The starting design is a 94-residue minibinder that lays a β-sheet against pyridoxamine 5-phosphate oxidase from Actinomycetes.

Target: MPGPMSPAGRAAFLAASHVAILSVAGADGRPPLSSPVFYHYEPGGDLTFFTNTQGRKTRKAELIAAAGAVTVTVQTEDMPYKYVTIEGSVVSSGPATPDAMKKIAERYMPAEYADGFVQGEFAHPESAPVLYTVRPQRWFSSDLSEEPA

Starting binder: MASEVSTTRVGGQEFLSFRFPDARFRLFAFPSPRGVRVLLFFFFDDDDDDESPLLVDVDDDTLRFFLRSLSPFFSREDLRLIRRTLRRVLRASR

Structure prediction before any mutation:
């Protein structure tokens, strides 16, 4: 029988390398905004992600600020099928630092390429990466490979 | 419409930036065990104008299909630049 993951298992799954889907409450009668994000997470800690506004006021930034909370979902697309969703409060937001960006980038590329990616992002004159820190408050998960004895 | 194109090289890696009147598209490519890993960042001028990331793995067998998927958005000249860049990175991965 499939079932929810253990607390350690869901934290480990979220800490593994995935592209996450961010969702935030909509406004003006529109449904929630959903967007892919690159993120960093370690068990027991907060989740960080960045998005690049390019120096503009963006709808994503305004909705996150208004809601003060987001959901983040990750899943596998092959067997064993699993997903983890967190609901969390946005406990900080602001200009990303190179160190925070590198922690995120290293989840998706080797360290030497992460250095180059971060350097390129901060050298680009229109680039304005914003870092969000999300504190997990509620967890939802399922692991279809779980088989009770 | 004509694109503005810039190329930035950092540590042997390449960034391509394409600016269109109603969109921006950035590409970062590096060697991977599967060939080339490509990070795509794009946004369109509308209500949701934040950058959206995608992550794609490309190898010798899939390069043509990847470029074809981009062809509705890019001129022949821009596609040629993307192709040359990805082929260069693919060769470096070997």
């Amino acid at each position: 029988m499939p079932g929810p993951m253990s607390p350690a298992g869901r934290a480990a799954f979220l800490a593994a390398s995935h592209v996450a889907i961010l969702s935030v409450a909509g406004a003006d009668g529109r449904p929630p905004l959903s967007s892919p994000v690159f993120y960093h997470y370690e068990p027991g800690g907060d989740l960080t992600f960045f998005t690049n506004t390019q120096g503009r006021k963006t709808r994503k930034a305004e909705l996150i600020a208004a809601a003060g909370a987001v959901t983040v979902t990750v899943q596998t697309e092959d067997m064993p099928y699993k997903y983890v969703t967190i609901e969390g409060s946005v406990v900080s937001s602001g200009p990303a630092t190179p160190d925070a960006m590198k922690k995120i980038a290293e989840r998706y590329m080797p360290a030497e390429y992460a250095d180059g990616f971060v350097q390129g992002e901060f050298a680009h004159p229109e680039s304005a990466p914003v870092l969000y820190t999300v504190r997990p408050q509620r967890w939802f998960s399922s692991d279809l490979s779980e088989e009770p004895a | 419409m004509a694109s503005e194109v810039s190329t930035t090289r950092v540590g042997g890696q390449e960034f391509l930036s394409f600016r269109f009147p109603d969109a921006r598209f950035r590409l970062f490519a590096f060697p991977s065990p599967r060939g080339v890993r490509v990070l795509l960042f794009f946004f369109f001028d509308d209500d949701d104008d934040d950058e959206s990331p995608l992550l794609v793995d490309v190898d010798d067998d899939t390069l043509r299909f990847f470029l074809r998927s981009l062809s509705p958005f890019f001129s022949r000249e821009d596609l040629r630049l993307i192709r040359r860049t990805l082929r260069r990175v693919l060769r470096a991965s070997r």

Binder F15, F28 and F30 face the target's helical stretch around M109, Y113 and F117, while L39, F41, P53 and L55 gather around target F38. Charged groups line the edges: binder R19, R24 and R26 pair with target E121 and E126, and D45 and D48 meet target R30, R56 and R59. Every structure and outcome here is a model's prediction of the interface, and none comes from an experiment. All mutations are in the binder.

## Variant 1

L39→P + D47→S is predicted to be severely damaging, and the binder can no longer be placed reliably. L39 lay against target F38 and F117, whereas D47 had no consistent partner. Proline lacks the amide hydrogen a strand needs for pairing, so it is the likelier culprit, though the two mutations are not separated.

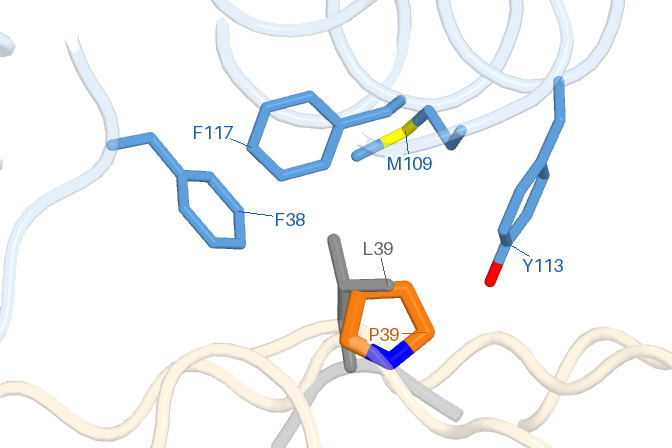
L39→P near target F38, M109, Y113 and F117, with the old side chain gray, the new one orange and target residues blue. These views use one predicted model apiece and draw its polar contacts as dashes; the discussion ignores those that don't recur across predictions.

## Variant 2

F28→R + P31→F scores far below the starting design, again with no dependable binding mode. F28 covered target M109 and F117, and P31 rested against Y113. A charge on that nonpolar surface could be costly, as could a bulky ring in place of a compact proline.

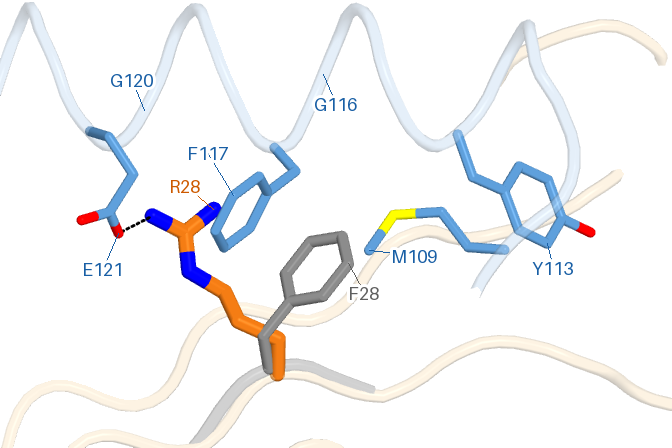
F28→R with target M109, Y113, F117 and E121.

## Variant 3

D50→T + P53→A is predicted to be advantageous and becomes the best design so far. T50 gives up the aspartate's hydrogen bond to target T58 but stays against K60, and A53 keeps F38 while leaving P36. Nearby, binder F41 reaches target F50, and E51 gains a hydrogen bond to target T51. Threonine suits strands, and alanine restores a backbone NH, so the strand may sit more comfortably despite the lost contacts.

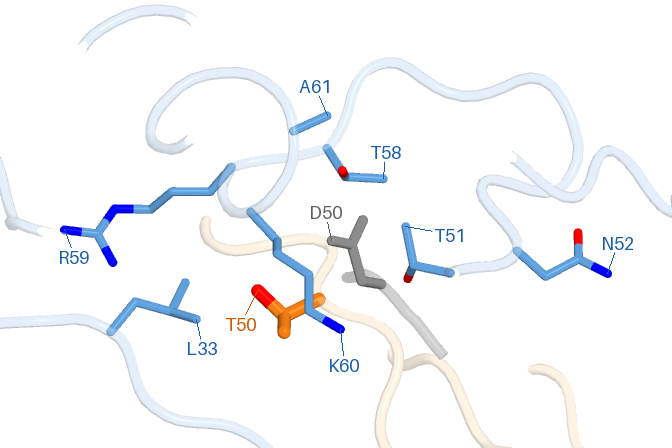
D50→T with target T51, N52, T58 and K60.

## Variant 4

F28→K is inferior by the score to the best design so far. The lysine forms a salt bridge with target E121 but abandons M109 and F117, and binder F15 and L39 lose touch with target G120 and M109, respectively. An ion pair is apparently poor compensation for a ring covering this hydrophobic patch.

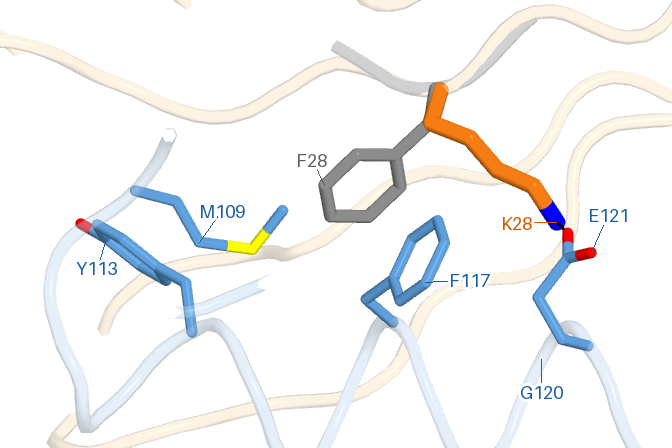
F28→K with target M109, F117 and E121.

## Variant 5

F30→H + L55→V is expected to hurt badly. H30 still meets target M109 and Y113 and adds P110, but it is more polar than phenylalanine. The shorter V55 keeps target F38 while losing V19 and Y108, and binder R37 loses its hydrogen bond to the Y108 backbone. Either mutation might loosen this side of the interface.

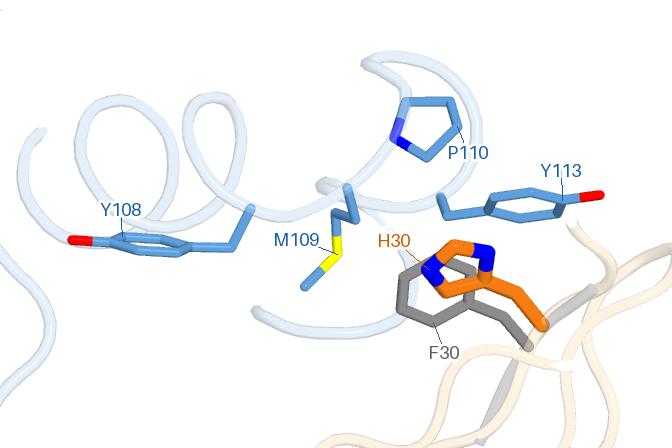
F30→H with target Y108, M109, P110 and Y113.

## Variant 6

F30→I + D48→N scores below the best design so far. Isoleucine retains target M109 and Y113, though without a flat ring. N48 hydrogen-bonds to target R59 and touches L33, but being neutral it forfeits the salt bridges to R30 and R59. Losing an acid beside these arginines plausibly accounts for some of the decline.

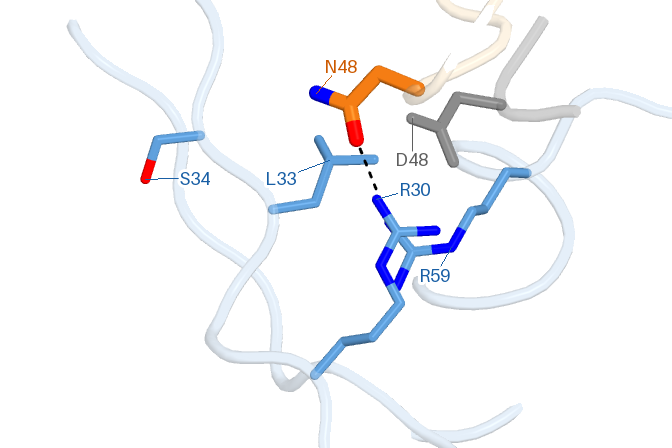
D48→N with target R30, L33 and R59.

## Variant 7

F30→L + F41→W is predicted to be very damaging and leaves the binder's placement uncertain. F41 sat among target F38, F50 and F117, an aromatic cluster that may have no room for tryptophan. The ring facing target M109 and Y113 goes at the same time, so crowding is only one possible explanation.

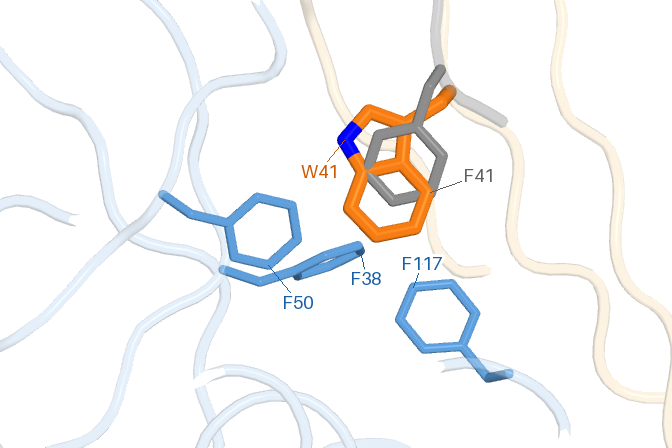
F41→W with target F38, F50 and F117.

## Variant 8

E51→D + L54→A is superior by the score, and both mutations are carried forward. E51 hydrogen-bonded to target T51 and the N52 backbone; the shorter D51 instead engages K60 through a salt bridge and a backbone hydrogen bond. Position 54 only grazes target F38 with either side chain. The new charge pairing is an appealing explanation, but the alanine may also contribute.

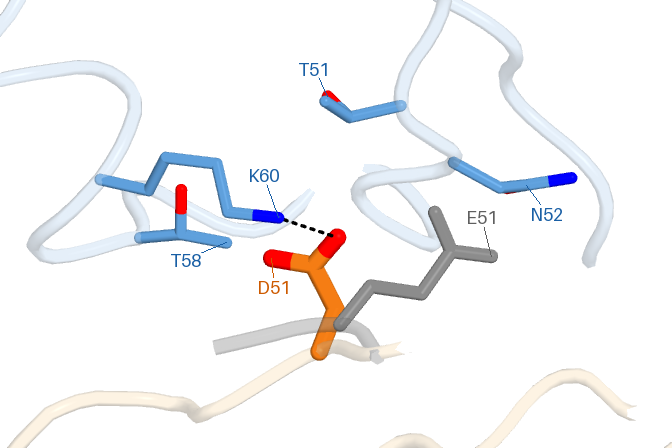
E51→D with target T51, N52, T58 and K60.

## Variant 9

F28→K + R37→L scores far below the best design so far, with no trustworthy arrangement of the complex. The ring against target F117 is removed, and leucine cannot replace the hydrogen bond from R37 to the target's Y108 backbone. F28→K alone cost less on an earlier background, which suggests that R37 also matters.

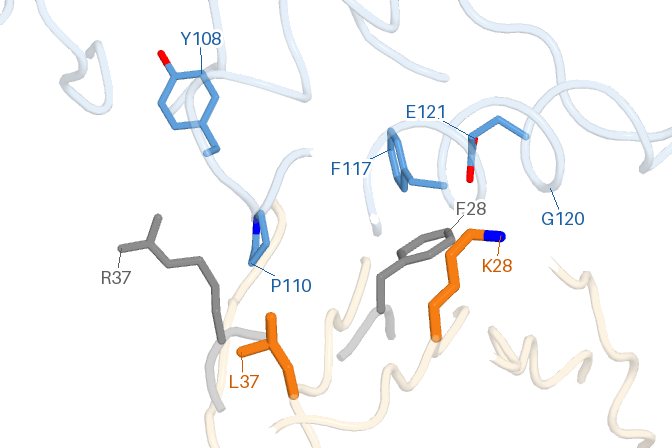
F28→K and R37→L with target Y108, P110, F117 and E121.

## Variant 10

Q13→G is expected to help and joins the best design so far. Glutamine leaned on target Y113, which glycine scarcely reaches. Binder F28 now contacts Y113, while F15 gains target E121 and F43 gains T58, although the hydrogen bond from binder S17 to target H124 is lost. Removing the side chain may let the sheet's aromatic residues settle closer.

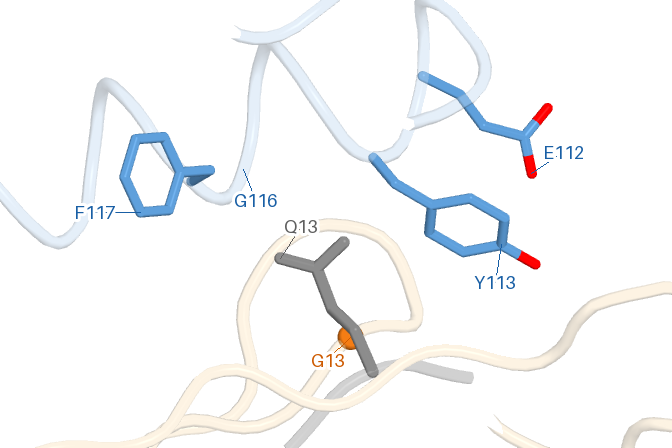
Q13→G with target E112, Y113, G116 and F117.

## Variant 11

F15→L is predicted to be strongly damaging. Phenylalanine spanned target F117, G120 and E121, whereas leucine reaches only G120. Farther along the sheet, binder F43 loses target T53, R56 and T58. A helical glycine leaves a shallow, open surface, and a broad ring seems better able to lie across it and reach the neighbours.

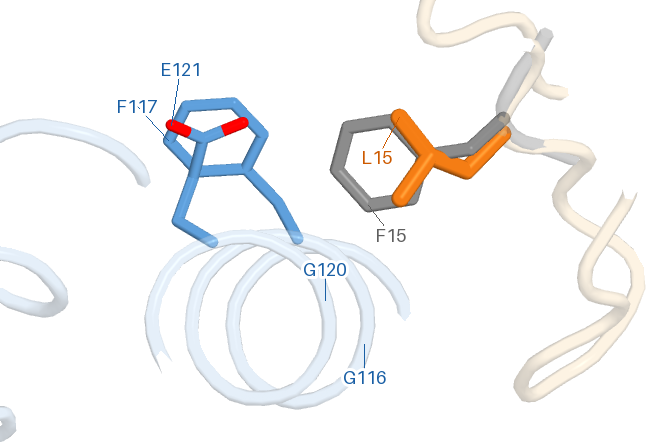
F15→L with target G116, F117, G120 and E121.

## Variant 12

T8→Y + D51→E is inferior by the score. Where threonine had no regular contact, Y8 hydrogen-bonds to target Q119 and lies against G120. E51 preserves the aspartate's links to target T51 and K60. The local contacts therefore do not explain the decline, although binder F43 slipping off target T53 and T58 hints at a shift in seating.

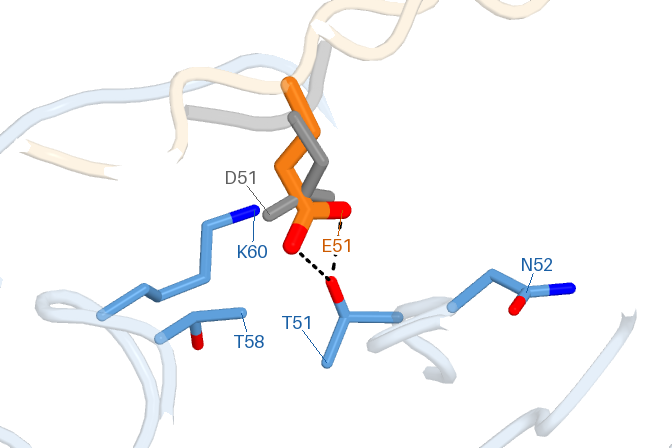
D51→E with target T51, N52, T58 and K60.

## Variant 13

S17→I + F41→L is expected to hurt. I17 makes fuller contact with target H124, but binder R26 loses its hydrogen bond to that histidine. L41 still meets target F38, F50 and F117, while binder L55 loses F38. Leucine may fill the aromatic cluster less well, or isoleucine may disturb the polar edge.

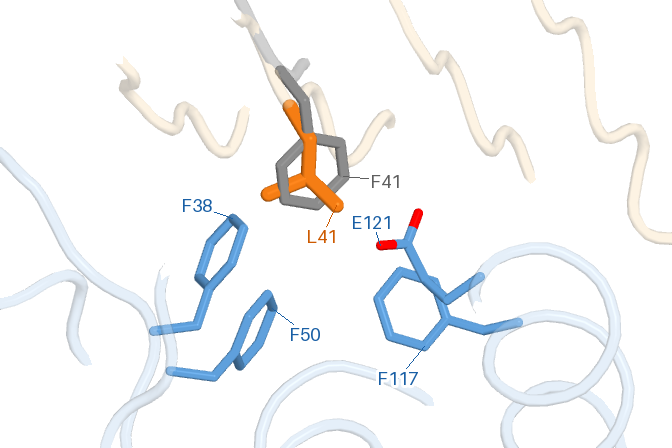
F41→L with target F38, F50 and F117.

## Variant 14

A54→F + L55→K scores below the best design so far. Even with a ring, position 54 hardly engages target F38. K55 keeps the leucine's partners, target V19 and F38, but brings a charge to a nonpolar site. That may be the cost, since the contacts at the mutated positions are unchanged.

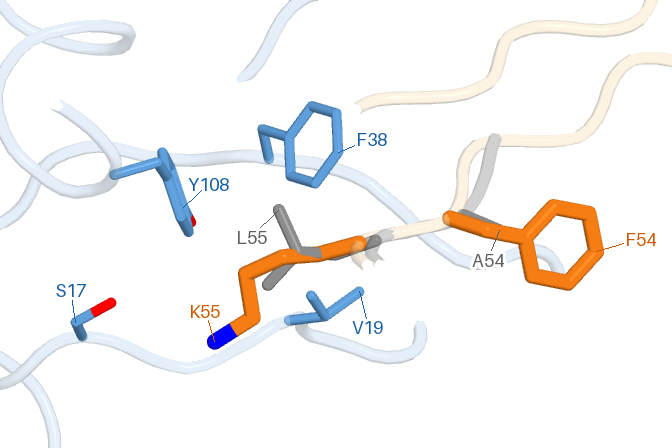
A54→F and L55→K with target S17, V19, F38 and Y108.

## Variant 15

F15→M + S17→I is predicted to be damaging. Like leucine, methionine keeps target G120 but misses F117 and E121, supporting the case for a ring. I17 again lies against target H124, and binder R26 again loses its hydrogen bond there, suggesting that the two compete for the histidine.

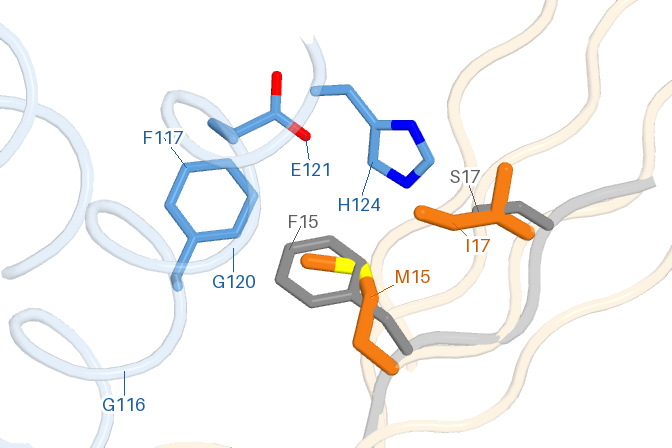
F15→M and S17→I with target F117, G120, E121 and H124.

## Variant 16

R19→E is inferior by the score. Arginine formed a salt bridge with target E126, while glutamate only brushes H124 and E126. Binder R24 loses its own bridge to E126 too, though it gains a hydrogen bond to target Q54. Charge repulsion probably unsettles this acidic target loop.

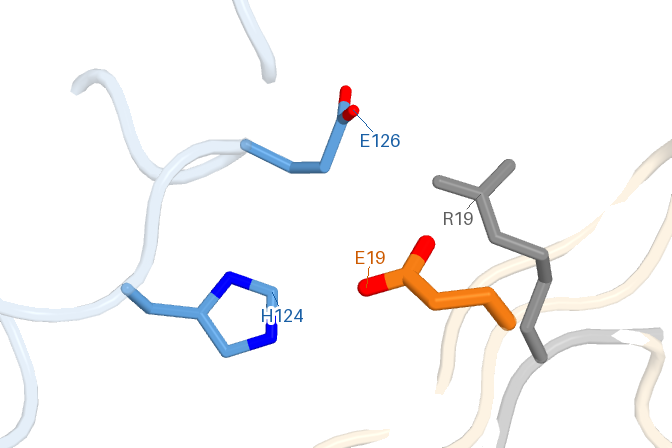
R19→E with target H124 and E126.

## Variant 17

F30→R + F43→S is expected to hurt greatly. R30 stays against target M109 and Y113 and hydrogen-bonds to the Y108 backbone, but places a charge on a largely nonpolar surface. S43 offers a hydrogen bond to target R56 where phenylalanine covered T53, Q54, R56 and T58. Together, the new polar contacts seem unable to replace the lost aromatic surface.

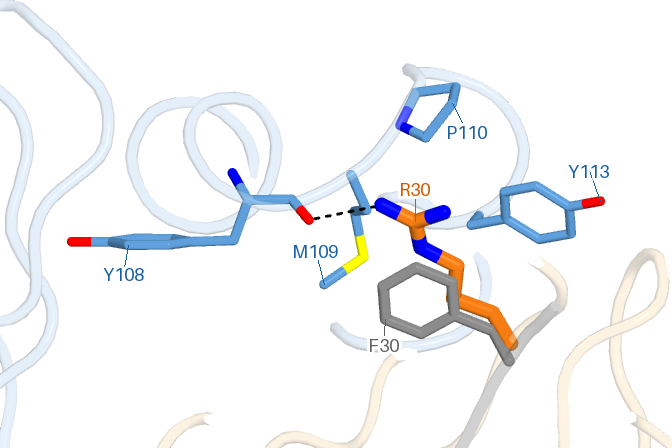
F30→R with target Y108, M109, P110 and Y113.

## The resulting design

The overall best is variant 10, carrying Q13→G + D50→T + E51→D + P53→A + L54→A. It scores far above the starting design, and its interface is predicted with confidence.

Final binder: MASEVSTTRVGGGEFLSFRFPDARFRLFAFPSPRGVRVLLFFFFDDDDDTDSAALVDVDDDTLRFFLRSLSPFFSREDLRLIRRTLRRVLRASR

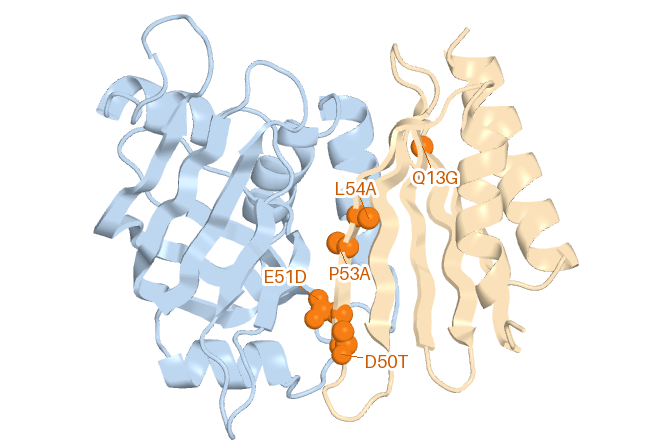
The whole final complex, with the target pale blue, the binder pale orange and side chains that differ from the start as orange spheres.

## What this target wants

The predictions favor a sheet with an aromatic centre. Single mutations make the clearest case for phenylalanine at binder 15, across target F117, G120 and E121, and at 28, against M109, Y113 and F117. Paired mutations also argue, less directly, for F30 against target M109 and Y113, F41 among F38, F50 and F117, and F43 over the T53–T58 loop, with leucines at 39 and 55 beside target F38.

Around the edge, they favor complementary charge: binder R19, R24 and R26 toward target E121 and E126, D48 toward R30 and R59, and D51 toward K60, with binder R37 hydrogen-bonding to the target's Y108 backbone. Small side chains are preferred at some flanking sites, notably glycine at 13. T50, A53 and A54 also belong to the favored design, though each arrived as part of a pair.

The predictions disfavor trading the central rings for charged or aliphatic side chains and placing an acid opposite target E126. Proline at 39, tryptophan at 41 and isoleucine at 17 are suspect, although none was tried alone. A new hydrogen bond or salt bridge is not expected to strengthen binding when it comes at the expense of the aromatic packing.